Interviewer: The target is an Apple domain-containing protein from Mytilus.

Target sequence: MKHVNVTTPRRYQPIALSDYFLNLPDDETLKFKVKVWADAIVVLVTDASFSSLFYEVVIGGGGNSRGFIRKRTIANLNTKVNILEDNQLNAAEHRAFWVSWKGGHIEVGRGLTVRSLSSKYMEWVDSNPLDITAVYVKSIDVAEFTIYGKTENPRKYTANVDKRVIASLIVTFFVRSRLECSITCHKESSCINFNYKRSTQLCELMQASKTDAIMKDSEYTFYF

Starting binder sequence: MRWDDDERNDRYRRARQLSNNITSIYLNDDGEAYITFTDGDTITLDEPVMDLKELEDFVEFARR

This is the structural model for those sequences.
């Protein structure tokens, strides 16, 4: 299981999970940890313009006192579930949750065991399911998400020769080969991609997103 | 220095029983290394392995 760290800005600005090199842990499911005092929101959309109906799952709504499930537009919230669920979030520590939307059955639970009956605390069945093509996260305030997922099997690292990323460095160390760099990245749950400097055999484990800048550097190859 | 294909494949076949949770390492016809782990995960680089020292160092590392 791999993960990426995603920081959401304040005032409900959405961050697209498609900007990261990580597949969902299972079809139509998400599992994550989040650190924020209130309103950690998972947004499930039919298109990136938000021009149609979309789902919102609100954890720690109502100032960290309620849970909501919405089938809404930008203009009309259309809340389907509104339950009392106190203290789900915390400003100082990460709390774990999962969300499933398989077949229009919206389910939300605590912990990292997706669709666990004992951890599920709210759900709604949509008789007219949306065709979800993208997932966003957003929050009332700056939030730290840890988003869990998987890579394809086989995991094929694309070589971007004479290139290097500098954002989201995990660790730097020397290896005997780029093959060693690749297996170390595979074994490191936070590693998604890596830089390799052949001249010095330097391995840089990275968690770079698709929107991070790629720099020209003739001594490096960026494997993504 | 490059190994011929038979010698290269034989070396990787013999290393397939590695103790570091790696089941096998082989090179395909294009020279790209495929590394398979005991849990069935496989990784590869989309770039041929061209350096004999690189292969030897990795095989020694993986043998532990």
């Amino acid at each position: 299981m791999k993960h990426v760290n995603v920081t959401t800005p304040r005032r409900y600005q959405p961050i697209a999970l498609s900007d990261y090199f990580l597949n969902l842990p299972d079809d139509e499911t998400l599992k994550f940890k989040v650190k924020v005092w209130a309103d950690a929101i998972v947004v499930l959309v039919t298109d990136a313009s938000f021009s149609s109906l979309f789902y919102e799952v609100v954890i720690g709504g109502g100032g960290n006192s309620r849970g909501f499930i919405r089938k809404r537009t930008i203009a009309n919230l259309n809340t389907k579930v509104n339950i009392l669920e106190d203290n789900q979030l915390n400003a100082a520590e990460h709390r774990a949750f999962w969300v499933s939307w398989k077949g229009g059955h919206i389910e939300v639970g605590r912990g990292l065991t997706v669709r666990s009956l004992s951890s599920k605390y709210m759900e709604w069945v949509d008789s007219n399911p949306l065709d979800i093509t993208a997932v966003y996260v957003k929050s009332i305030d700056v939030a730290e998400f840890t988003i869990y997922g998987k890579t394809e099997n086989p995991r094929k690292y694309t070589a971007n020769v004479d290139k290097r990323v500098i954002a989201s460095l995990i660790v730097t160390f020397f290896v005997r080969s780029r093959l060693e760099c690749s297996i170390t990245c595979h074994k490191e749950s936070s590693c998604i991609n890596f830089n390799y400097k052949r001249s010095t055999q330097l391995c840089e484990l990275m968690q770079a997103s698709k929107t991070d800048a790629i720099m020209k550097d003739s001594e490096y190859t960026f494997y993504f | 220095m490059r190994w011929d294909d038979d010698e290269r494949n034989d070396r990787y076949r013999r290393a397939r029983q590695l103790s570091n949770n790696i089941t096998s390492i082989y090179l395909n016809d294009d020279g790209e290394a495929y590394i398979t782990f005991t849990d069935g995960d496989t990784i590869t680089l989309d770039e041929p392995v061209m350096d004999l020292k690189e292969l030897e160092d990795f095989v020694e590392f993986a043998r532990r």

Designer: All structures and binding effects here are computed, not measured.

Interviewer: The first mutant combines binder swaps Trp3→Leu, Leu45→Ala and Glu54→Asp. Trp3 has no steady contact. Leu45, on strand 3, rests against target Tyr157, Arg178, Leu179, Ser182 and Tyr223, while Glu54, on helix 2, forms a salt bridge with target Arg178. Is binding enhanced?

Designer: No, predicted binding is diminished, with no reliable pose. Alanine probably leaves a hollow and aspartate may fall short of the arginine, but their effects can't be separated.

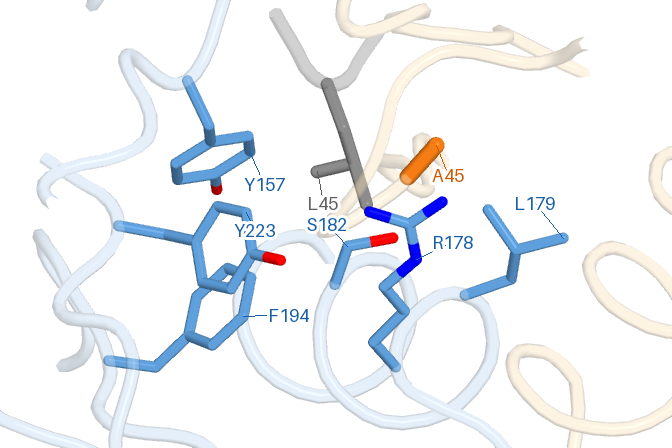
Leu45→Ala overlaid on the parent pose near target Tyr157, Leu179 and Tyr223, with the old side chain gray, the new one orange and target residues blue. Each close-up shows one of several predicted models, with close polar atoms joined by dashes; the text follows the consensus of the predictions, so the two can differ.

Interviewer: Arg14, on helix 1, has no lasting target contact. Does Arg14→Ile make the binder stick better?

Designer: No, predicted binding stays roughly where it was. Isoleucine makes no steady contact either, which likely explains the indifference. The parent sequence stays.

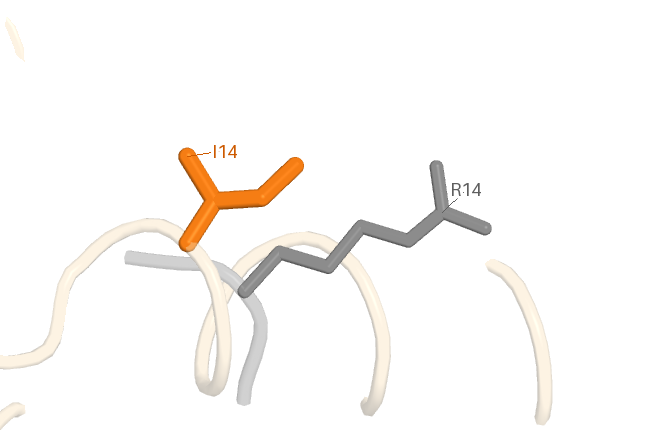
Arg14→Ile, with no target residue close enough to draw.

Interviewer: Glu32 grazes target Lys156, Asp51 grazes target Arg198, and Glu54 pairs with target Arg178. Would Glu32→Lys, Asp51→Leu and Glu54→Leu help or hurt?

Designer: Hurt badly, the predictions say, leaving no dependable placement. Each swap removes an acid near a positive target residue, so lost charge complementarity is a plausible shared cause.

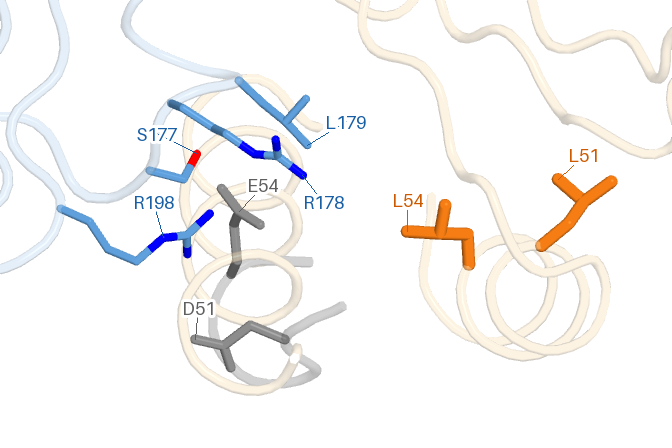
Glu54→Leu and Asp51→Leu overlaid on the parent pose near target Arg178 and Arg198.

Interviewer: Next come Thr42→Leu, Asp46→Ile and Glu47→Asp. Thr42 touches target Pro154 and makes backbone hydrogen bonds to Asn153 and Arg155. In the following loop, Asp46 pairs with target Lys156, and Glu47 with target Arg178 and Tyr223. Would dropping this mutant mean missing a better binder?

Designer: No, drop it; predicted binding declines and the pose is uncertain. Isoleucine cannot form a salt bridge, and aspartate may not reach Glu47's partners, though no swap is isolated.

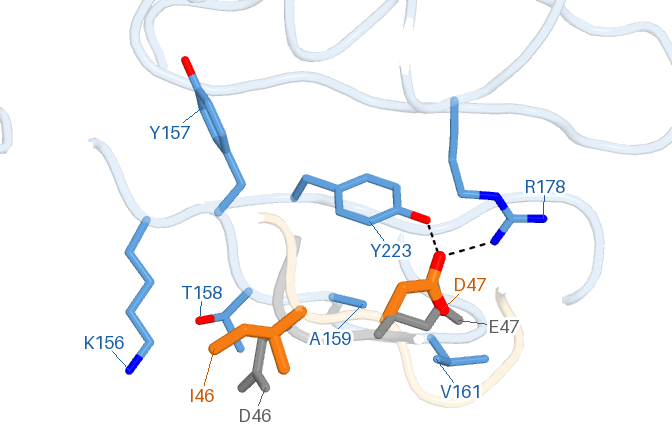
Glu47→Asp and Asp46→Ile beside target Lys156, Arg178 and Tyr223.

Interviewer: Leu45 nestles among target Tyr157, Leu179 and their neighbors. Is binding enhanced by Leu45→Ile alone?

Designer: No, it is predicted to weaken, without a trustworthy pose. Isoleucine is equally greasy but branches nearer the backbone, so this pocket seems to select for shape.

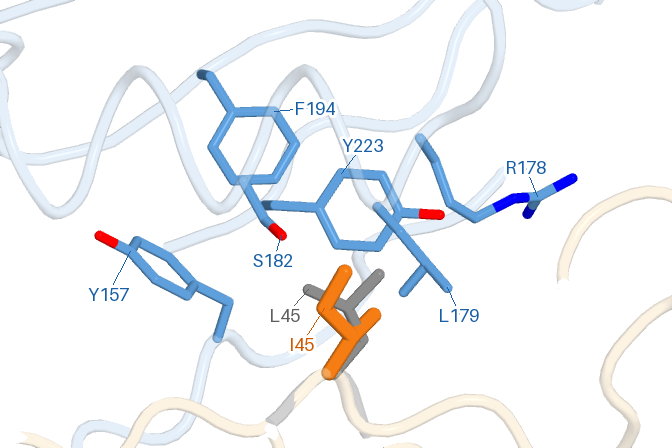
Leu45→Ile among target Tyr157, Arg178, Leu179 and Tyr223.

Interviewer: Asp51 brushes target Arg198. On helix 2, Phe58 lies against target Leu179, Glu180 and Ile183, and Phe61 against Glu180. Do Asp51→Arg, Phe58→Tyr and Phe61→Ala improve binding?

Designer: No, they make modelled binding worse, and no clear pose emerges. Charge repulsion, a crowded hydroxyl or the loss of Phe61's ring could each contribute.

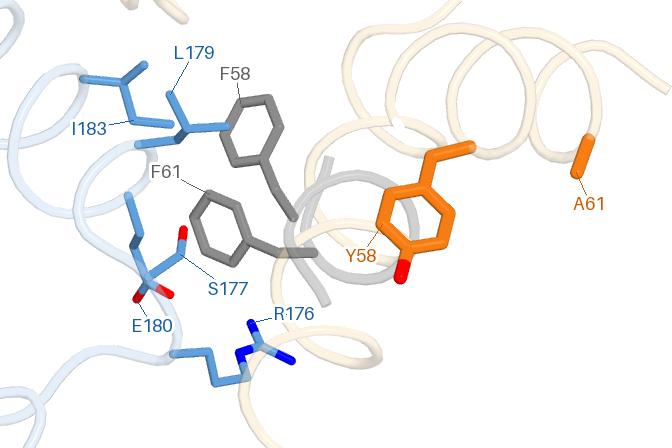
Phe58→Tyr and Phe61→Ala overlaid on the parent pose near target Leu179, Glu180 and Ile183.

Interviewer: Ile35, on strand 2, meets target Ile183. Glu54 pairs with target Arg178, and Asp57 skims target Arg176. Would Ile35→Phe, Glu54→Ala and Asp57→Glu help or hurt?

Designer: They are predicted to hurt, and the placement is unresolved. Alanine gives up the salt bridge, while phenylalanine may be too bulky against target Ile183.

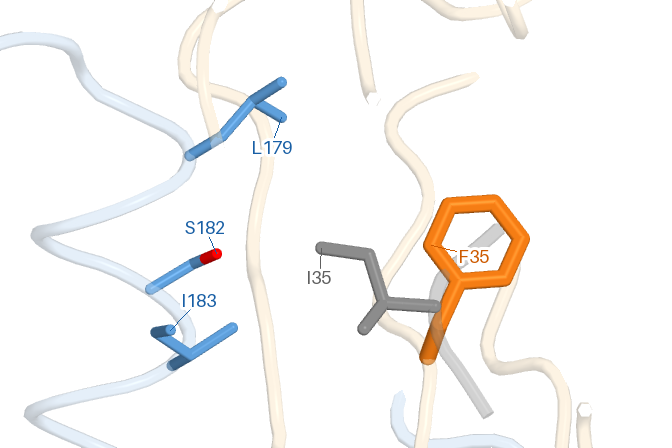
Ile35→Phe overlaid on the parent pose near target Leu179, Ser182 and Ile183.

Interviewer: Phe37 covers target Ile183, His186 and Lys187, Leu45 fills its pocket, and Val49 lightly touches target Arg178 and Leu179. Would skipping Phe37→Met, Leu45→Tyr and Val49→Leu lose a better binder?

Designer: No, computed binding falls, with no convincing pose. Tyrosine may overfill a pocket that seems particular about shape, though losing Phe37's flat ring could also matter.

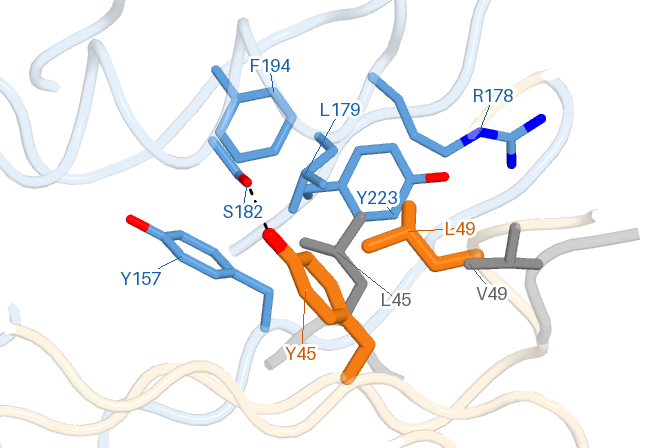
Leu45→Tyr and Val49→Leu near target Tyr157, Arg178, Leu179 and Tyr223.

Interviewer: Tyr12 has no steady contact, Asp46 pairs with target Lys156, and Asp57 only grazes target Arg176. Is binding enhanced by Tyr12→Trp, Asp46→Glu and Asp57→Met?

Designer: No, it is diminished in the prediction, and the pose is doubtful. Glutamate keeps the charge but may misplace it, and methionine removes an acid near an arginine. The cause remains open.

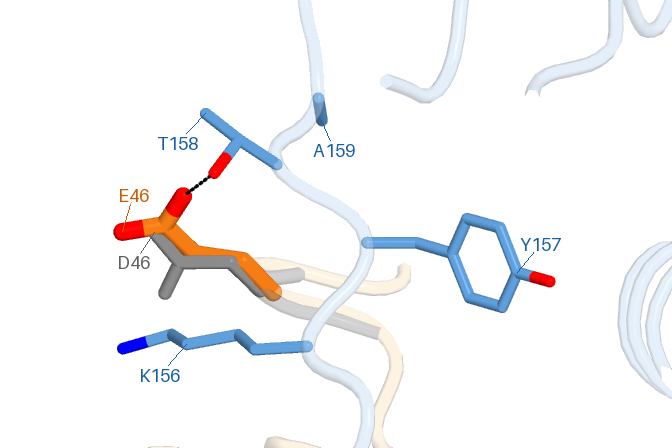
Asp46→Glu beside target Lys156 and Tyr157.

Interviewer: Arg8 and Gln17, on helix 1, make no lasting contact, while Thr42 lies along target Asn153, Pro154 and Arg155. Do Arg8→Glu, Gln17→Lys and Thr42→Ile make the binder stick better?

Designer: Yes, predicted binding improves, and this becomes the parent sequence. Ile42 keeps threonine's contacts and the other two stay off the target, so the contacts don't explain the gain. Isoleucine may suit target Pro154, or the new charges may steady the binder's helix.

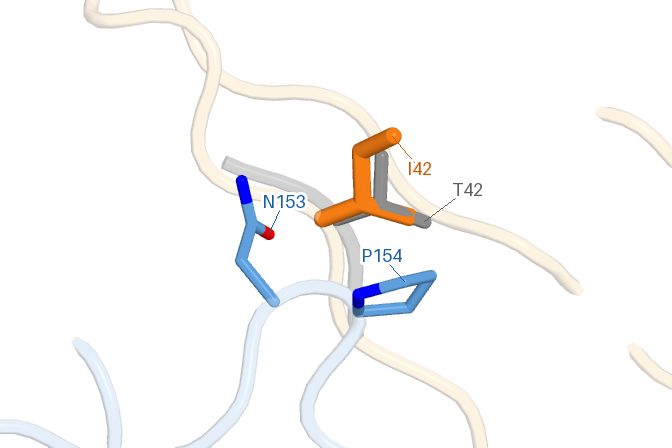
Thr42→Ile beside target Asn153 and Pro154.

Interviewer: Ile42 now touches target Pro154, with backbone bonds to Asn153 and Arg155. Would Ile42→Val help or hurt?

Designer: Neither, really, in the prediction. Valine keeps those contacts, probably because the hydrogen bonds need only backbone and both residues suit a strand. The parent sequence retains isoleucine.

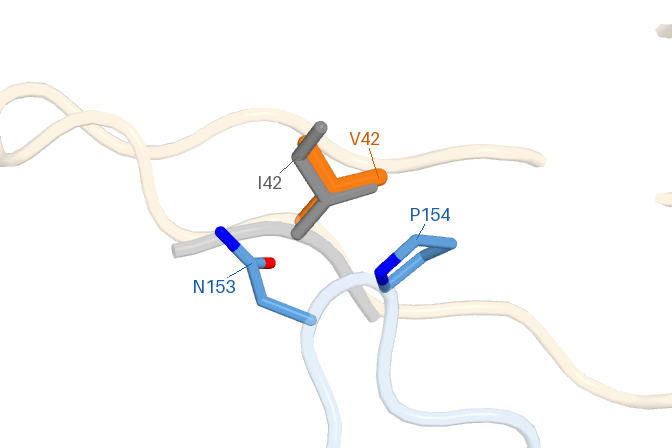
Ile42→Val beside target Asn153 and Pro154.

Interviewer: Ile43, on strand 3, sits against target Tyr157, Ser182, Ile183 and His186. If I drop Ile43→Leu, do I miss a better binder?

Designer: No, predicted binding declines sharply, with no credible pose. Isoleucine's early branch probably both supports the strand and fits between the target's strand and helix in a way leucine cannot.

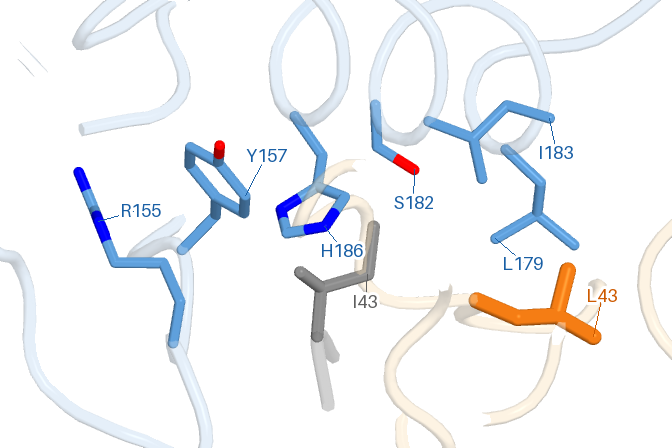
Ile43→Leu overlaid on the parent pose near target Tyr157, Ser182, Ile183 and His186.

Interviewer: Leu45 occupies the pocket by target Tyr157 and Leu179, Glu54 pairs with target Arg178, and Asp57 brushes target Arg176. Is binding enhanced by Leu45→Ile, Glu54→Gln and Asp57→Tyr?

Designer: No, it is expected to be greatly diminished, and the placement is unreliable. Leu45→Ile was already unfavorable alone, and removing acids near target arginines may compound that.

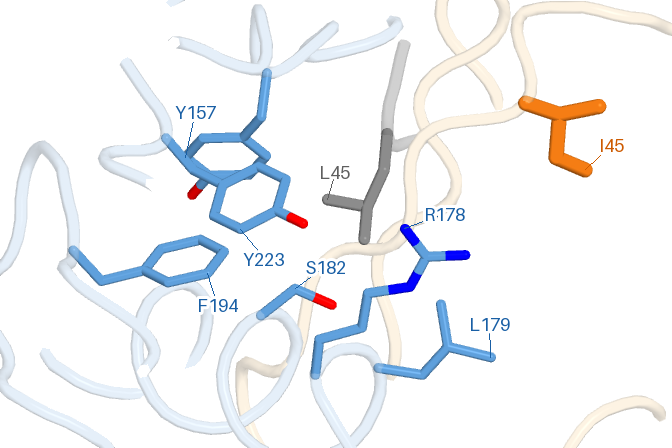
Leu45→Ile overlaid on the parent pose among target Tyr157, Arg178, Leu179 and Tyr223.

Interviewer: Phe58 presses on target Leu179, Glu180 and Ile183. Does Phe58→Leu make the binder stick better?

Designer: Yes, predicted binding improves greatly, making this the parent sequence. Leu58 touches only target Leu179, and Glu54 stops packing against target Arg178 but keeps the salt bridge. Elsewhere, binder Tyr12 gains contact with target Val171, binder Arg16 meets target Thr184, and binder Ser19's backbone bonds to target Lys187. The smaller side chain may let the binder settle so that helix 1 reaches the surface.

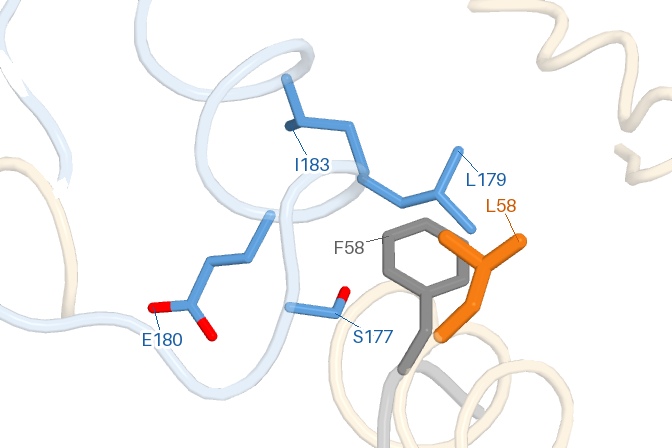
Phe58→Leu near target Leu179, Glu180 and Ile183.

Interviewer: Glu47 rests on target Ala159 and Tyr223, hydrogen-bonds to that tyrosine and forms a salt bridge with target Arg178. Would Glu47→Leu help or hurt?

Designer: Hurt severely, by prediction. Leucine merely leans on target Arg178, and the pose shifts. New contacts appear, including a salt bridge from binder Asp39 to target Lys187, but binder Arg16 loses target Thr184 and binder Ser19 loses Lys187. Glutamate's polar bonds probably fix the binder's orientation, so the parent sequence keeps it.

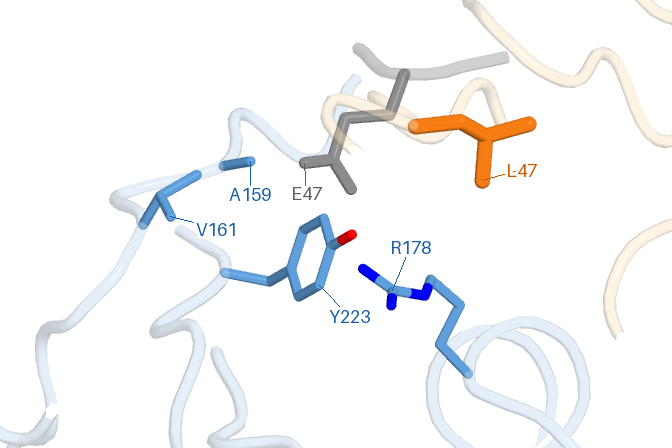
Glu47→Leu near target Ala159, Arg178 and Tyr223.

Interviewer: Which design comes out best overall?

Designer: The one carrying Arg8→Glu, Gln17→Lys, Thr42→Ile and Phe58→Leu. It is predicted to bind far better than the start, with a confidently modelled interface.

Its sequence: MRWDDDEENDRYRRARKLSNNITSIYLNDDGEAYITFTDGDIITLDEPVMDLKELEDLVEFARR

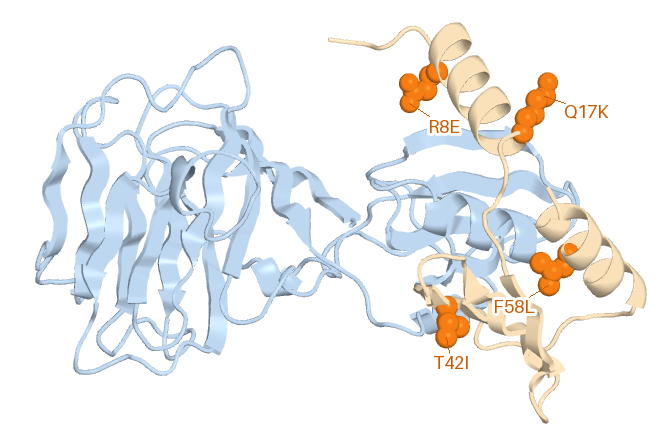
The final complex, with the target pale blue, the binder pale orange and side chains that differ from the start as orange spheres.

Interviewer: What does this target want from a binder?

Designer: The predictions favor a strand that pairs backbone to backbone with target Arg155 and Tyr157, with isoleucine or valine at binder position 42. Beside it, they favor precisely shaped hydrophobic residues, Ile43 and Leu45, between the target's strand and helix. Binder Ile35 and Phe37 cover target Ile183, though neither is tested alone. At binder position 58, leucine is preferred to phenylalanine, and comes with helix 1 contacts through Tyr12 and Arg16.

They also favor acids facing the target's positive residues: binder Glu47 and Glu54 at Arg178, and binder Asp46 at Lys156. The evidence is firmest for Glu47, since the others change only in combinations. The swaps to avoid are those that strip these acids, and probably those that alter their reach, along with exchanging leucine and isoleucine at binder positions 43 and 45.